The surface this binder has to cover is a chemical patchwork. Greasy side chains, a tryptophan and a phenylalanine among them, sit beside prolines, and arginines and acids are scattered around them. A good partner must bury the greasy parts while keeping its charges and polar groups in places the target can tolerate. The target is a bacterial isoprenyl transferase, from a family of enzymes that build long lipid chains out of five-carbon units. The binder is a 69-residue minibinder. Every structure and every change in binding described here was computed, not measured in a laboratory.

Target sequence: MTPDPTRLPRHVAIIMDGNGRWAQRRGLPRVDGHRRGAKSVKEVVRAAREMGLRALTLYAFSSQNWDRPPEEVATLMQLLRDYVIDERAEIMENGIRLIAIGEVDRLPDFVRGPLEDLMRDSAGNHSMTLCLALSYGGRESIIAAARALCDLAVRGAMQSAELTEARFSAALQTGGLPQLDLLIRTSGEERLSNFLLWEAAYAELYFTDTFWPDFGREQLQQALESFDSRERRFGLTREQIRSAG

Starting binder: MMTKSEIIDRKRERMQIMYHYLKGKNGSVSDEAQELYDEFTELYEQGEDVDLDEFLRVFRKFSAIVVKS

Predicted complex (target, then binder):
């Protein structure tokens, strides 16, 4: 069953969890889980664009992930670099605009350079925006927006009475993206983990036990069908319940 | 604004990641890269007393090797 295109979420975000547990259960090194998870990213990005999503945000590296062993961090940075290089042709040919949010300047130059090159080269693309959250934290994002607005006020470019939800949203790194309608988390955990805290205030939450390496087109389709079904079921079910009671 | 101590700690963090990246990618680290890594480590051990310009120069040389690799 294909979701009605007019009922697609405008912006989908995914917490890609479970790479380590996926590998552990198979007796494999954690690096194999991360490598397999990178393949899922390619499949899901392609599927999201083909399905007509306007924006897809992936929690690729949290600010807390810097605390992992340096060799694991290096592997994640290599996988990001490889993704950016290997997928450049597809991103450009399919009109995908790549952006990054978070502390991008904190990334090592060997990955930051190629990432920034592709972001610059894809900036005119408009088929879908792919947003990578890198060294990202939601609380940190809110503080950064607040500081930027304070700096404007100190310079006389804004009065405090002019601060609204819309103005604050525009000051976030996500300010150019459509409203977040659906947030997916894999691997069975039911929490936000400091991801998109402001943006998710009205988003539907979809939690699945599927580990990220096993999450592909079919799983994305299921999440979109659930989103569409929730809109209809909530309307009918709540109305039916109130009428019965 | 980062303090001198924060700059030093951030560069050490990045240096550790770059070193492990080279080892993972190539199986080993070249003599040139190893010498720069060892020099960086000695400078890092000076803490706040380090000549920051020299520290950053060694860091940038190592980073350039990694980018080219």
């Amino acid at each position: 069953m294909t979701p009605d295109p007019t009922r697609l979420p405008r912006h989908v975000a995914i917490i890609m969890d479970g790479n380590g547990r996926w590998a552990q259960r198979r007796g494999l090194p954690r690096v194999d889980g991360h490598r397999r998870g990178a393949k899922s990213v390619k499949e899901v990005v392609r599927a999201a664009r083909e399905m007509g999503l306007r924006a897809l945000t992936l929690y690729a590296f949290s600010s807390q992930n810097w605390d992992r062993p340096p060799e694991e961090v290096a592997t994640l940075m290599q996988l990001l670099r490889d993704y950016v290089i290997d997928e450049r042709a597809e991103i450009m040919e399919n009109g995908i605009r790549l952006i990054a949010i978070g502390e991008v300047d904190r990334l090592p130059d060997f990955v930051r350079g190629p990432l920034e090159d592709l972001m610059r080269d894809s900036a005119g693309n408009h088929s879908m925006t792919l947003c990578l959250a890198l060294s990202y934290g939601g609380r940190e994002s809110i503080i950064a927006a607040a500081r930027a607005l304070c700096d404007l006020a100190v310079r006389g470019a804004m009065q405090s009475a002019e601060l609204t939800e819309a103005r604050f949203s525009a000051a976030l790194q996500t300010g150019g993206l459509p409203q977040l309608d659906l947030l997916i988390r894999t691997s069975g955990e039911e929490r936000l983990s400091n991801f998109l805290l402001w943006e998710a205030a009205y988003a539907e939450l979809y939690f699945t036990d599927t580990f990220w390496p096993d999450f592909g087109r079919e799983q994305l389709q299921q999440a979109l069908e659930s989103f569409d079904s929730r809109e209809r079921r909530f309307g009918l079910t709540r109305e039916q319940i109130r009428s019965a009671g | 604004m980062m303090t001198k101590s924060e700059i030093i700690d951030r560069k050490r963090e990045r240096m550790q990641i770059m070193y492990h990246y080279l080892k993972g990618k190539n199986g080993s680290v070249s003599d040139e890269a190893q010498e720069l890594y060892d020099e960086f480590t000695e400078l890092y051990e000076q803490g706040e007393d380090v000549d920051l310009d020299e520290f950053l120069r060694v860091f940038r040389k190592f980073s350039a090797i990694v980018v080219k690799s």

In the starting model, the binder's first helix does most of the work. Its Ile17 packs on the target's Trp66, Val73 and Ala74, while Met18 and Tyr21 reach the target's Phe110. Near one end, the binder's Glu13 forms a salt bridge with the target's Arg106, and Arg14 hydrogen-bonds to the target's backbone. The third helix adds Val66 and Val67, against Phe110 and Asp109. This design is the first incumbent, and each round changes the best design so far.

## Round 1: Q16D, H20W, Y21E

The Q16D, H20W, Y21E variant looks like a much worse binder than the incumbent, according to the prediction. All three positions are on helix 1. In the incumbent, Gln16 packs on the target's Pro70, His20 covers Pro70 and Glu71, and Tyr21 lies against Gln78 and Phe110. With the substitutions, the model no longer places the binder with any confidence, so the new contacts can't be read. One likely problem is Glu21, which puts a negative charge where an aromatic ring had met Phe110. The three changes came together, so their costs can't be separated. The starting design stays.

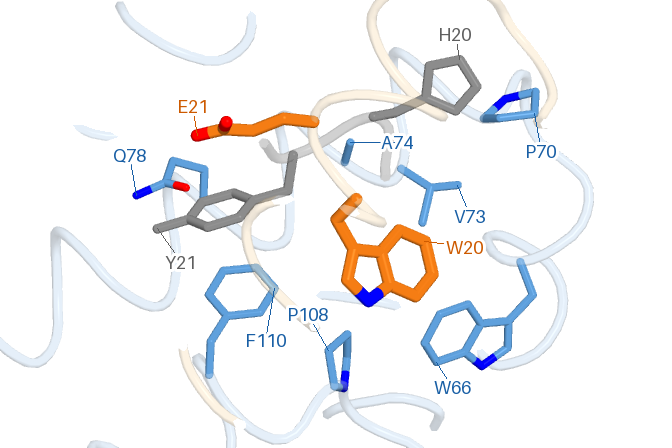
Close-up of H20W and Y21E, with the old side chains in gray, the new ones in orange and the target's residues, including Trp66, Pro70, Gln78 and Phe110, in blue. Here and below, any dashes link polar atoms that lie close in one sampled model; the text follows the consensus of the predictions, so the two can differ.

## Round 2: R10K, E13K, Y21K

With R10K, E13K and Y21K in place, binding to the target is predicted to be much weaker than for the incumbent. Before the change, the binder's Arg10 packs on the target's Arg106 despite their matching charges, Glu13 pairs with that same arginine and touches Trp66, and Tyr21 packs on Gln78 and Phe110. Afterwards there is no reliable placement to inspect. Lys21 probably hurts, since it swaps an aromatic ring for a charged chain beside Phe110, but the trio can't be untangled. The starting design remains the incumbent.

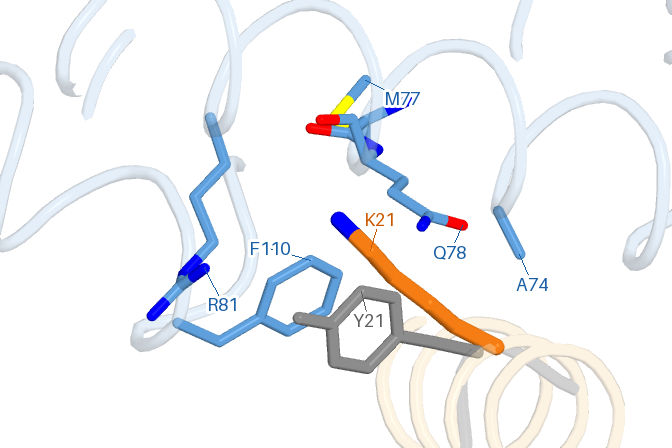
Close-up of Y21K, with the variant laid onto the earlier design's pose, near the target's Ala74, Met77, Gln78, Arg81 and Phe110.

## Round 3: R14W

In comparison to the incumbent, the binder carrying R14W shows a large predicted loss of affinity for the target. This is a single substitution, so the effect belongs to it, at least in this sequence. The binder's Arg14 side chain hydrogen-bonds to the backbone of the target's Asp105 and Arg106, and it also packs on Pro108. With tryptophan there, the model gives no trustworthy pose. Losing the arginine's polar contacts may be part of the cost. Arg14 is kept.

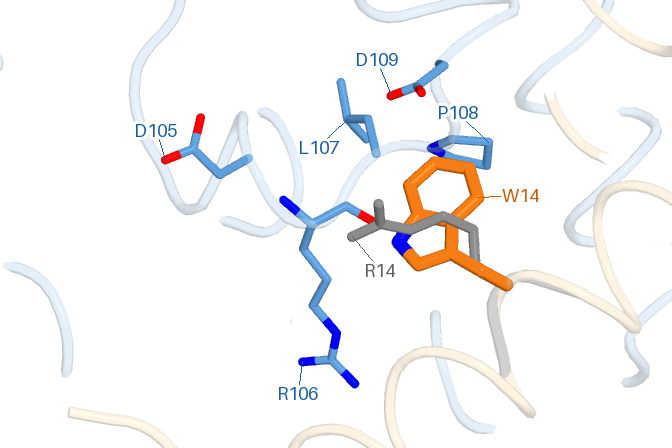
Close-up of R14W, with the variant laid onto the earlier design's pose, near the target's Asp105, Arg106, Leu107, Pro108 and Asp109.

## Round 4: E13R

Note on E13R: predicted binding goes up. The binder's Glu13 had packed on the target's Trp66 and formed a salt bridge with Arg106. Arg13 gives up that pairing, and its side chain instead hydrogen-bonds to the backbone of Trp66 and Arg68 while packing on Pro70. Nearby, Arg14 loses its hydrogen bond to the backbone of Asp105. The likely benefit is that arginine, long and rich in polar groups, can satisfy the target's exposed backbone. E13R is carried forward, and this design becomes the incumbent.

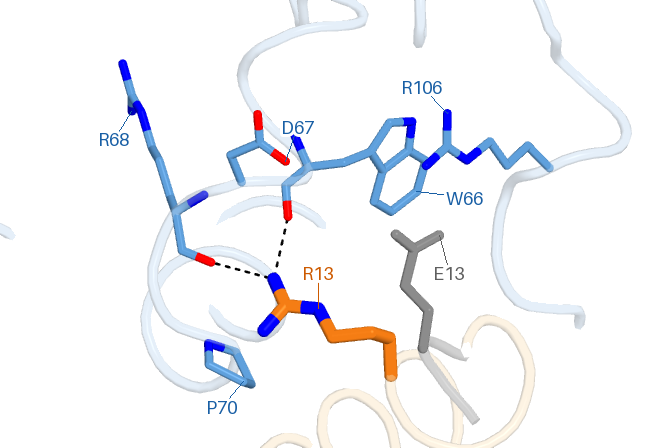
Close-up of E13R beside the target's Trp66, Asp67, Arg68, Pro70 and Arg106.

## Round 5: R14W, H20F, S63N

The R14W, H20F, S63N variant looks like a much better binder than the incumbent in the model. Trp14 replaces an arginine that was hydrogen-bonded to the backbone of the target's Leu107. The new side chain hydrogen-bonds to the backbone of Arg106 and packs on Arg106, Leu107, Pro108 and Asp109. Phe20 rests on Pro70 and Glu71, just as His20 did. On helix 3, Ser63 had only grazed Asp109, whereas Asn63 packs on it and hydrogen-bonds to it. Elsewhere, Ile17 gains Phe110 and Val67 loses it.

The broad aromatic surface of Trp14 plausibly helps, yet the same substitution failed alone in round 3, before Arg13 was present. Its value seems to depend on its surroundings, and no single change here can claim the gain. All three are carried forward in the new incumbent.

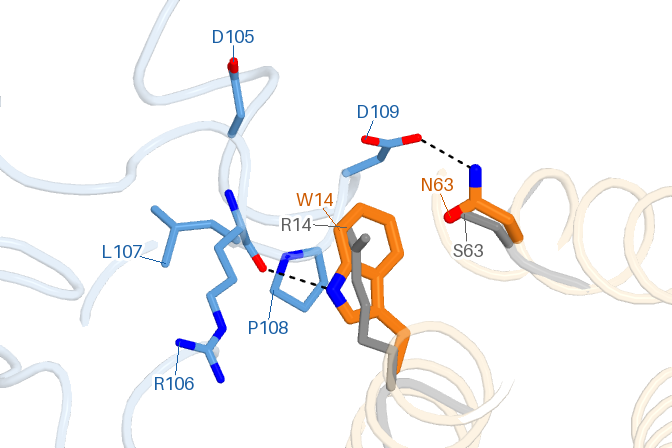
Close-up of R14W and S63N beside the target's Asp105, Arg106, Leu107, Pro108 and Asp109.

## Round 6: R13E, M18G, F59Y

With R13E, M18G and F59Y in place, binding to the target is predicted to be about the same as for the incumbent. Glu13 restores the salt bridge with the target's Arg106 and the packing on Trp66, at the price of Arg13's backbone hydrogen bonds and its contact with Pro70. Gly18 has no side chain to replace Met18's packing on Phe110. On helix 3, Tyr59 makes only slight contact with Asp109, where Phe59 had no steady partner. Ile17 picks up Pro108, and Trp14 lets go of Asp109. Gains and losses may cancel, but the contacts don't show how. The incumbent stays.

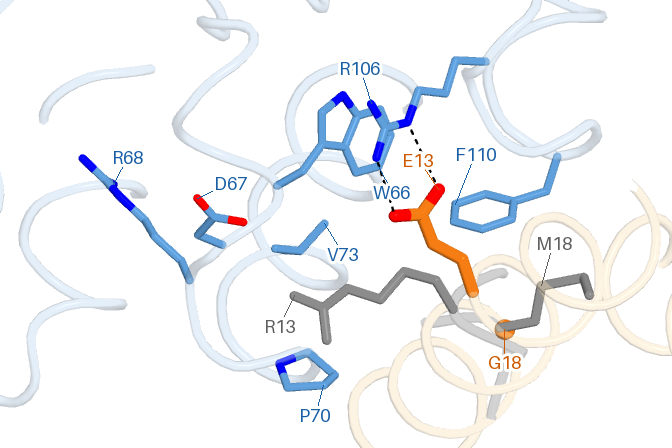
Close-up of R13E and M18G beside the target's Trp66, Arg68, Pro70, Arg106 and Phe110.

## Round 7: Q16R, I17F, F20W

In comparison to the incumbent, the binder carrying Q16R, I17F and F20W shows a large predicted loss of affinity for the target. These positions form the middle of helix 1's contact face: Gln16 on the target's Pro70, Ile17 among Trp66, Val73, Ala74 and Phe110, and Phe20 on Pro70 and Glu71. The model can't settle on a pose for the variant. All three replacements are larger, so crowding is a reasonable suspicion, though not one that can be pinned to any one of them. The incumbent stays.

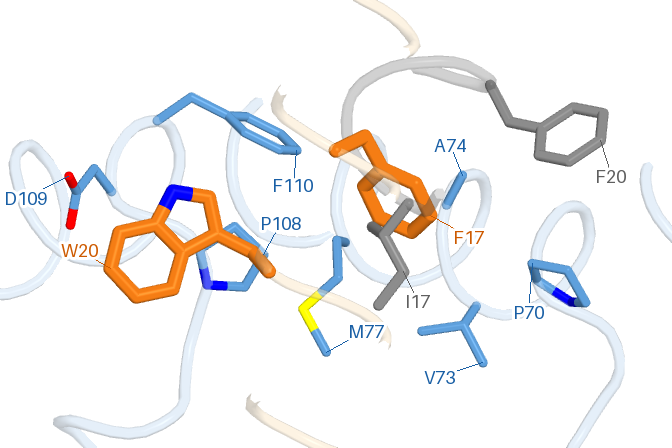
Close-up of I17F and F20W near the target's Pro70, Val73, Ala74, Met77 and Phe110.

## Round 8: G24M

Note on G24M: predicted binding stays put. Gly24, toward the far end of helix 1, has no steady contact with the target. Met24 packs on the target's Ala74, Thr75 and Gln78. The extra greasy contact suits the neighborhood, but the prediction assigns it no clear benefit by itself. Gly24 is retained for now.

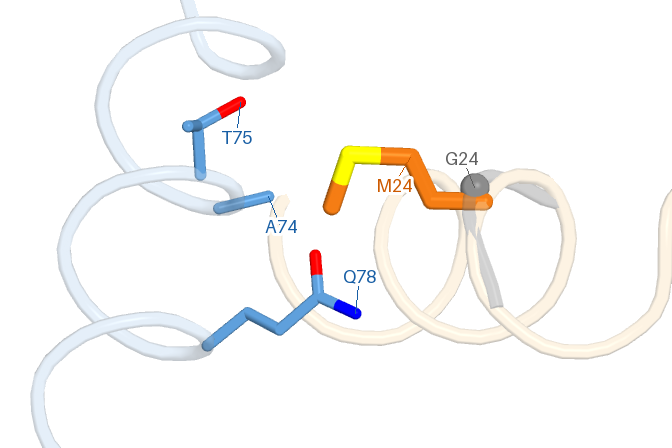
Close-up of G24M beside the target's Ala74, Thr75 and Gln78.

## Round 9: K11H, G24M, K68A

The K11H, G24M, K68A variant looks like a better binder than the incumbent, again by prediction. Met24 makes the same contacts with the target's Ala74, Thr75 and Gln78 as in round 8. Neither Lys11 nor Lys68 touched the target steadily, and neither do His11 and Ala68. Trp14 even loses its packing on Leu107 and Asp109. Since G24M alone made no difference, the contacts leave the improvement unexplained. All three substitutions are carried forward, and this design becomes the incumbent.

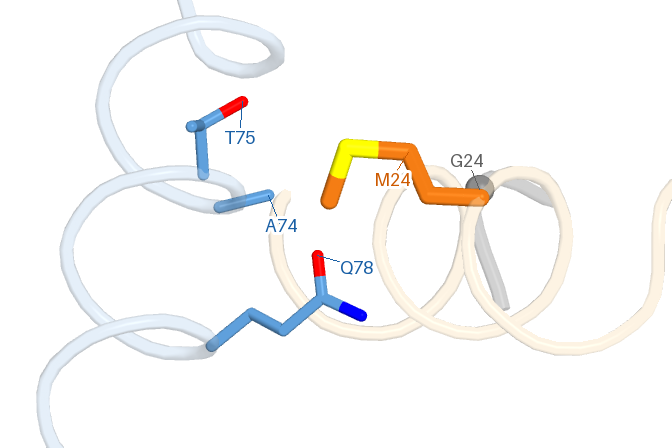
Close-up of G24M, from the variant that also carries K11H and K68A, beside the target's Ala74, Thr75 and Gln78.

## Round 10: R10W, Q16A, I17L

With R10W, Q16A and I17L in place, binding to the target is predicted to be much weaker than for the incumbent. Arg10 had packed on the target's Arg106, Gln16 on Pro70, and Ile17 on Trp66, Val73, Ala74 and Phe110. The variant has no dependable pose. Ala16 is probably too short to cover Pro70 as glutamine does, but the other two changes may matter as much. The incumbent stays.

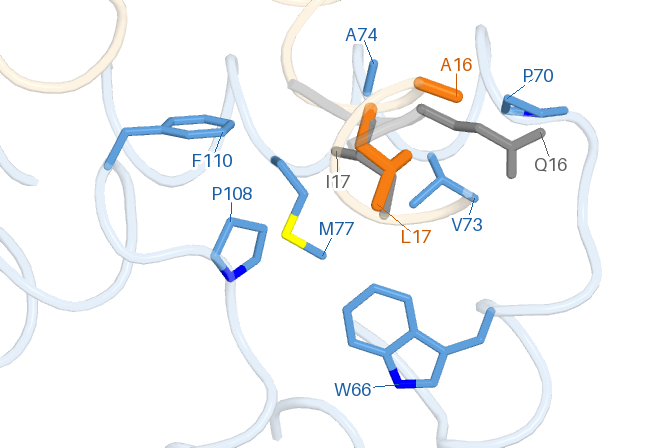
Close-up of Q16A and I17L near the target's Trp66, Pro70, Val73, Ala74 and Phe110.

## Round 11: R13E, F55L, N63D

In comparison to the incumbent, the binder carrying R13E, F55L and N63D shows a large predicted loss of affinity for the target. Arg13 had hydrogen-bonded to the backbone of the target's Trp66 and Arg68, Asn63 had hydrogen-bonded to Asp109, and Phe55 had no steady contact. No confident placement survives. Asp63 is a natural suspect, because it would set one negative charge near another at Asp109. Glu13 was tolerated in round 6, in different company. The incumbent stays.

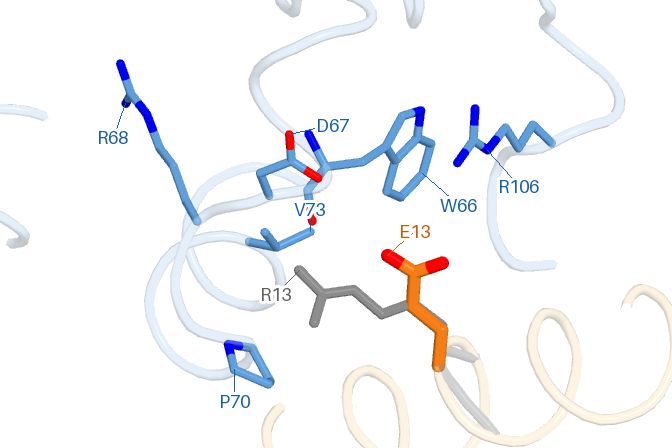
Close-up of R13E, with the variant laid onto the earlier design's pose, near the target's Trp66, Arg68, Pro70 and Arg106.

## Round 12: R10D, K25M, N63Y

Note on R10D, K25M and N63Y: predicted binding goes down, and by a lot. On charge alone, two of these look sensible: Asp10 would face the target's Arg106, and Met25 would remove a lysine that sits near Arg81. Still, the model finds no firm pose. Tyr63 is far bulkier than the asparagine that bonded to Asp109, and may not fit there. The combination hides each share of the loss, and the incumbent stays.

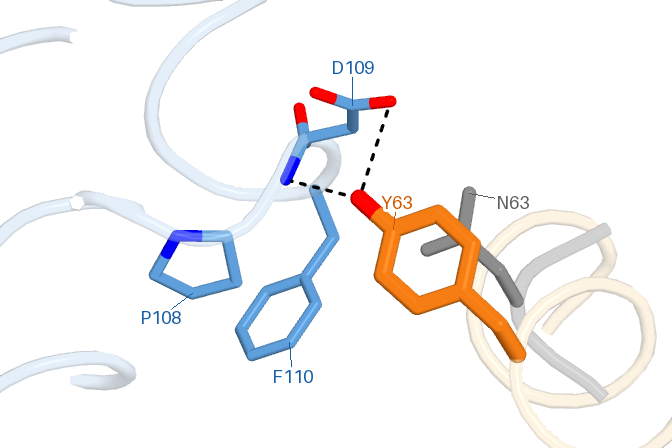
Close-up of N63Y near the target's Pro108, Asp109 and Phe110.

## Round 13: M24L

The M24L variant looks like neither a better nor a worse binder than the incumbent, as far as the prediction can tell. Leu24 keeps the packing on the target's Ala74 and Thr75 but drops Gln78. Both side chains are greasy and similar in size, which fits the even result. Met24 stays.

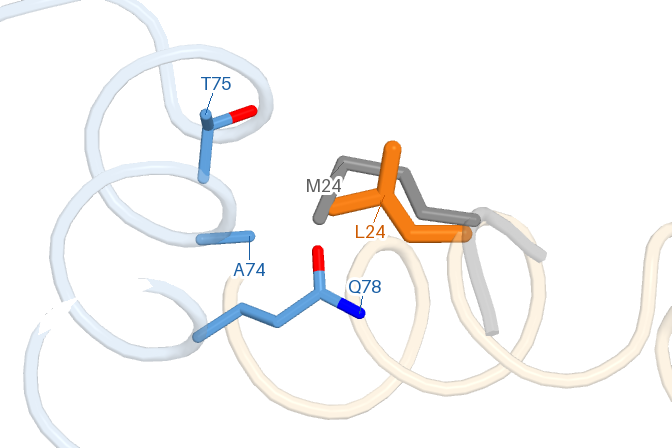
Close-up of M24L beside the target's Ala74, Thr75 and Gln78.

## Round 14: R10S, Y21E, N63R

With R10S, Y21E and N63R in place, binding to the target is predicted to be much weaker than for the incumbent. Here the modelled binder moves to a different part of the target. Ser10 packs on Leu152, Glu21 forms a salt bridge with Arg167, and Arg63 pairs with Glu162 and hydrogen-bonds to the backbone of Gly156 and Ala157. Glu21 again removes the ring that met Phe110, which may weaken the hold on the original site. The new charge pairs don't make up for the move, and the incumbent stays.

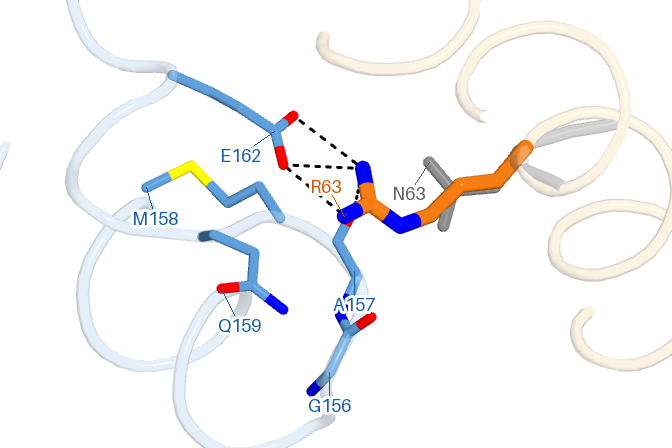
Close-up of N63R, with the old binder laid onto the new pose, beside the target's Gly156, Ala157, Met158, Gln159 and Glu162.

## Round 15: S5A

In comparison to the incumbent, the binder carrying S5A shows no predicted change in affinity for the target. Ser5 lies near the start of helix 1 without a steady target contact, and Ala5 has none either. A small change away from the interface would be expected to matter little. Ser5 stays.

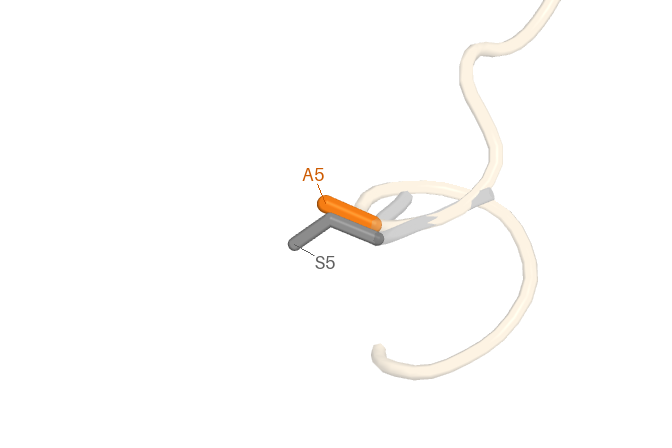
Close-up of S5A, where no target residue is close enough to be drawn.

## Round 16: R10L, R13Y, W14I

Note on R10L, R13Y and W14I: predicted binding goes down sharply. Tyr13 keeps the hydrogen bonds to the backbone of the target's Trp66 and Arg68 and adds packing on Trp66, Pro70 and Val73. Leu10, however, hardly meets Arg106. Ile14 packs on Trp66 and Pro108 but loses Trp14's hydrogen bond to the backbone of Arg106 and its packing there. Isoleucine has neither the aromatic surface nor the polar group of tryptophan, a plausible part of the loss. The incumbent stays.

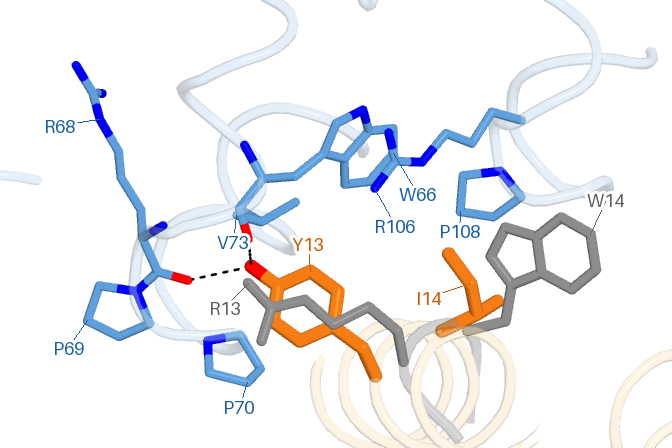
Close-up of R13Y and W14I beside the target's Trp66, Arg68, Pro70, Arg106 and Pro108.

## The design that remains

The best design overall is the one from round 9, predicted to bind much better than the starting design. It carries K11H, E13R, R14W, H20F, G24M, S63N and K68A.

Final binder: MMTKSEIIDRHRRWMQIMYFYLKMKNGSVSDEAQELYDEFTELYEQGEDVDLDEFLRVFRKFNAIVVAS

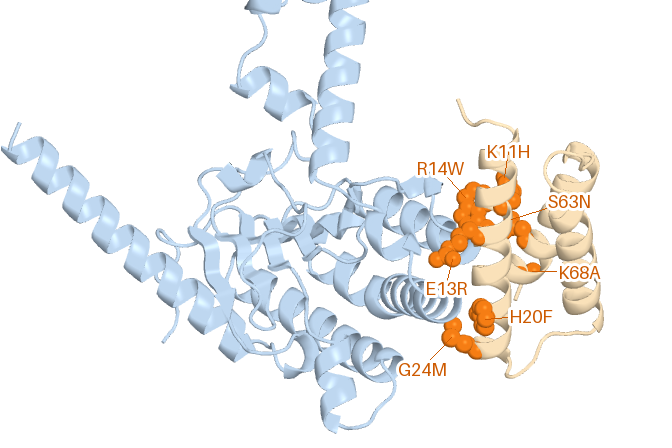
The whole final complex, with the target in pale blue, the binder in pale orange and the side chains that differ from the start as orange spheres.

## What this target wants from a binder

The predictions favor a greasy stripe along helix 1. Ile17 belongs against the target's Trp66, Val73, Ala74 and Phe110, and both replacements tried there, phenylalanine and leucine, appeared in failed combinations. Tyr21 should stay aromatic beside Phe110, since every variant with a charge there did much worse, always alongside other changes. Phenylalanine at 20 sits well on Pro70, while tryptophan there appeared only in losing sets. Position 24 accepts methionine or leucine, with little sign that the choice matters.

Around that stripe, polar groups need specific partners. Arginine at 13 reaches the backbone of Trp66 and Arg68, and was the one substitution to help by itself. Tryptophan at 14 works in the final setting but failed in the original one, so it is best judged together with its neighbors. Gln16 and Arg10 are best left alone, as every set that changed them lost. At 63, a modest, neutral asparagine suits Asp109, whereas sets bringing aspartate, tyrosine or arginine there fared much worse.

What to avoid, then, is charge against Phe110, an acid beside Asp109, and several simultaneous changes to the core of helix 1. Some of the gain, in round 9, has no explanation in the contacts, and whether any of these designs truly binds remains unknown.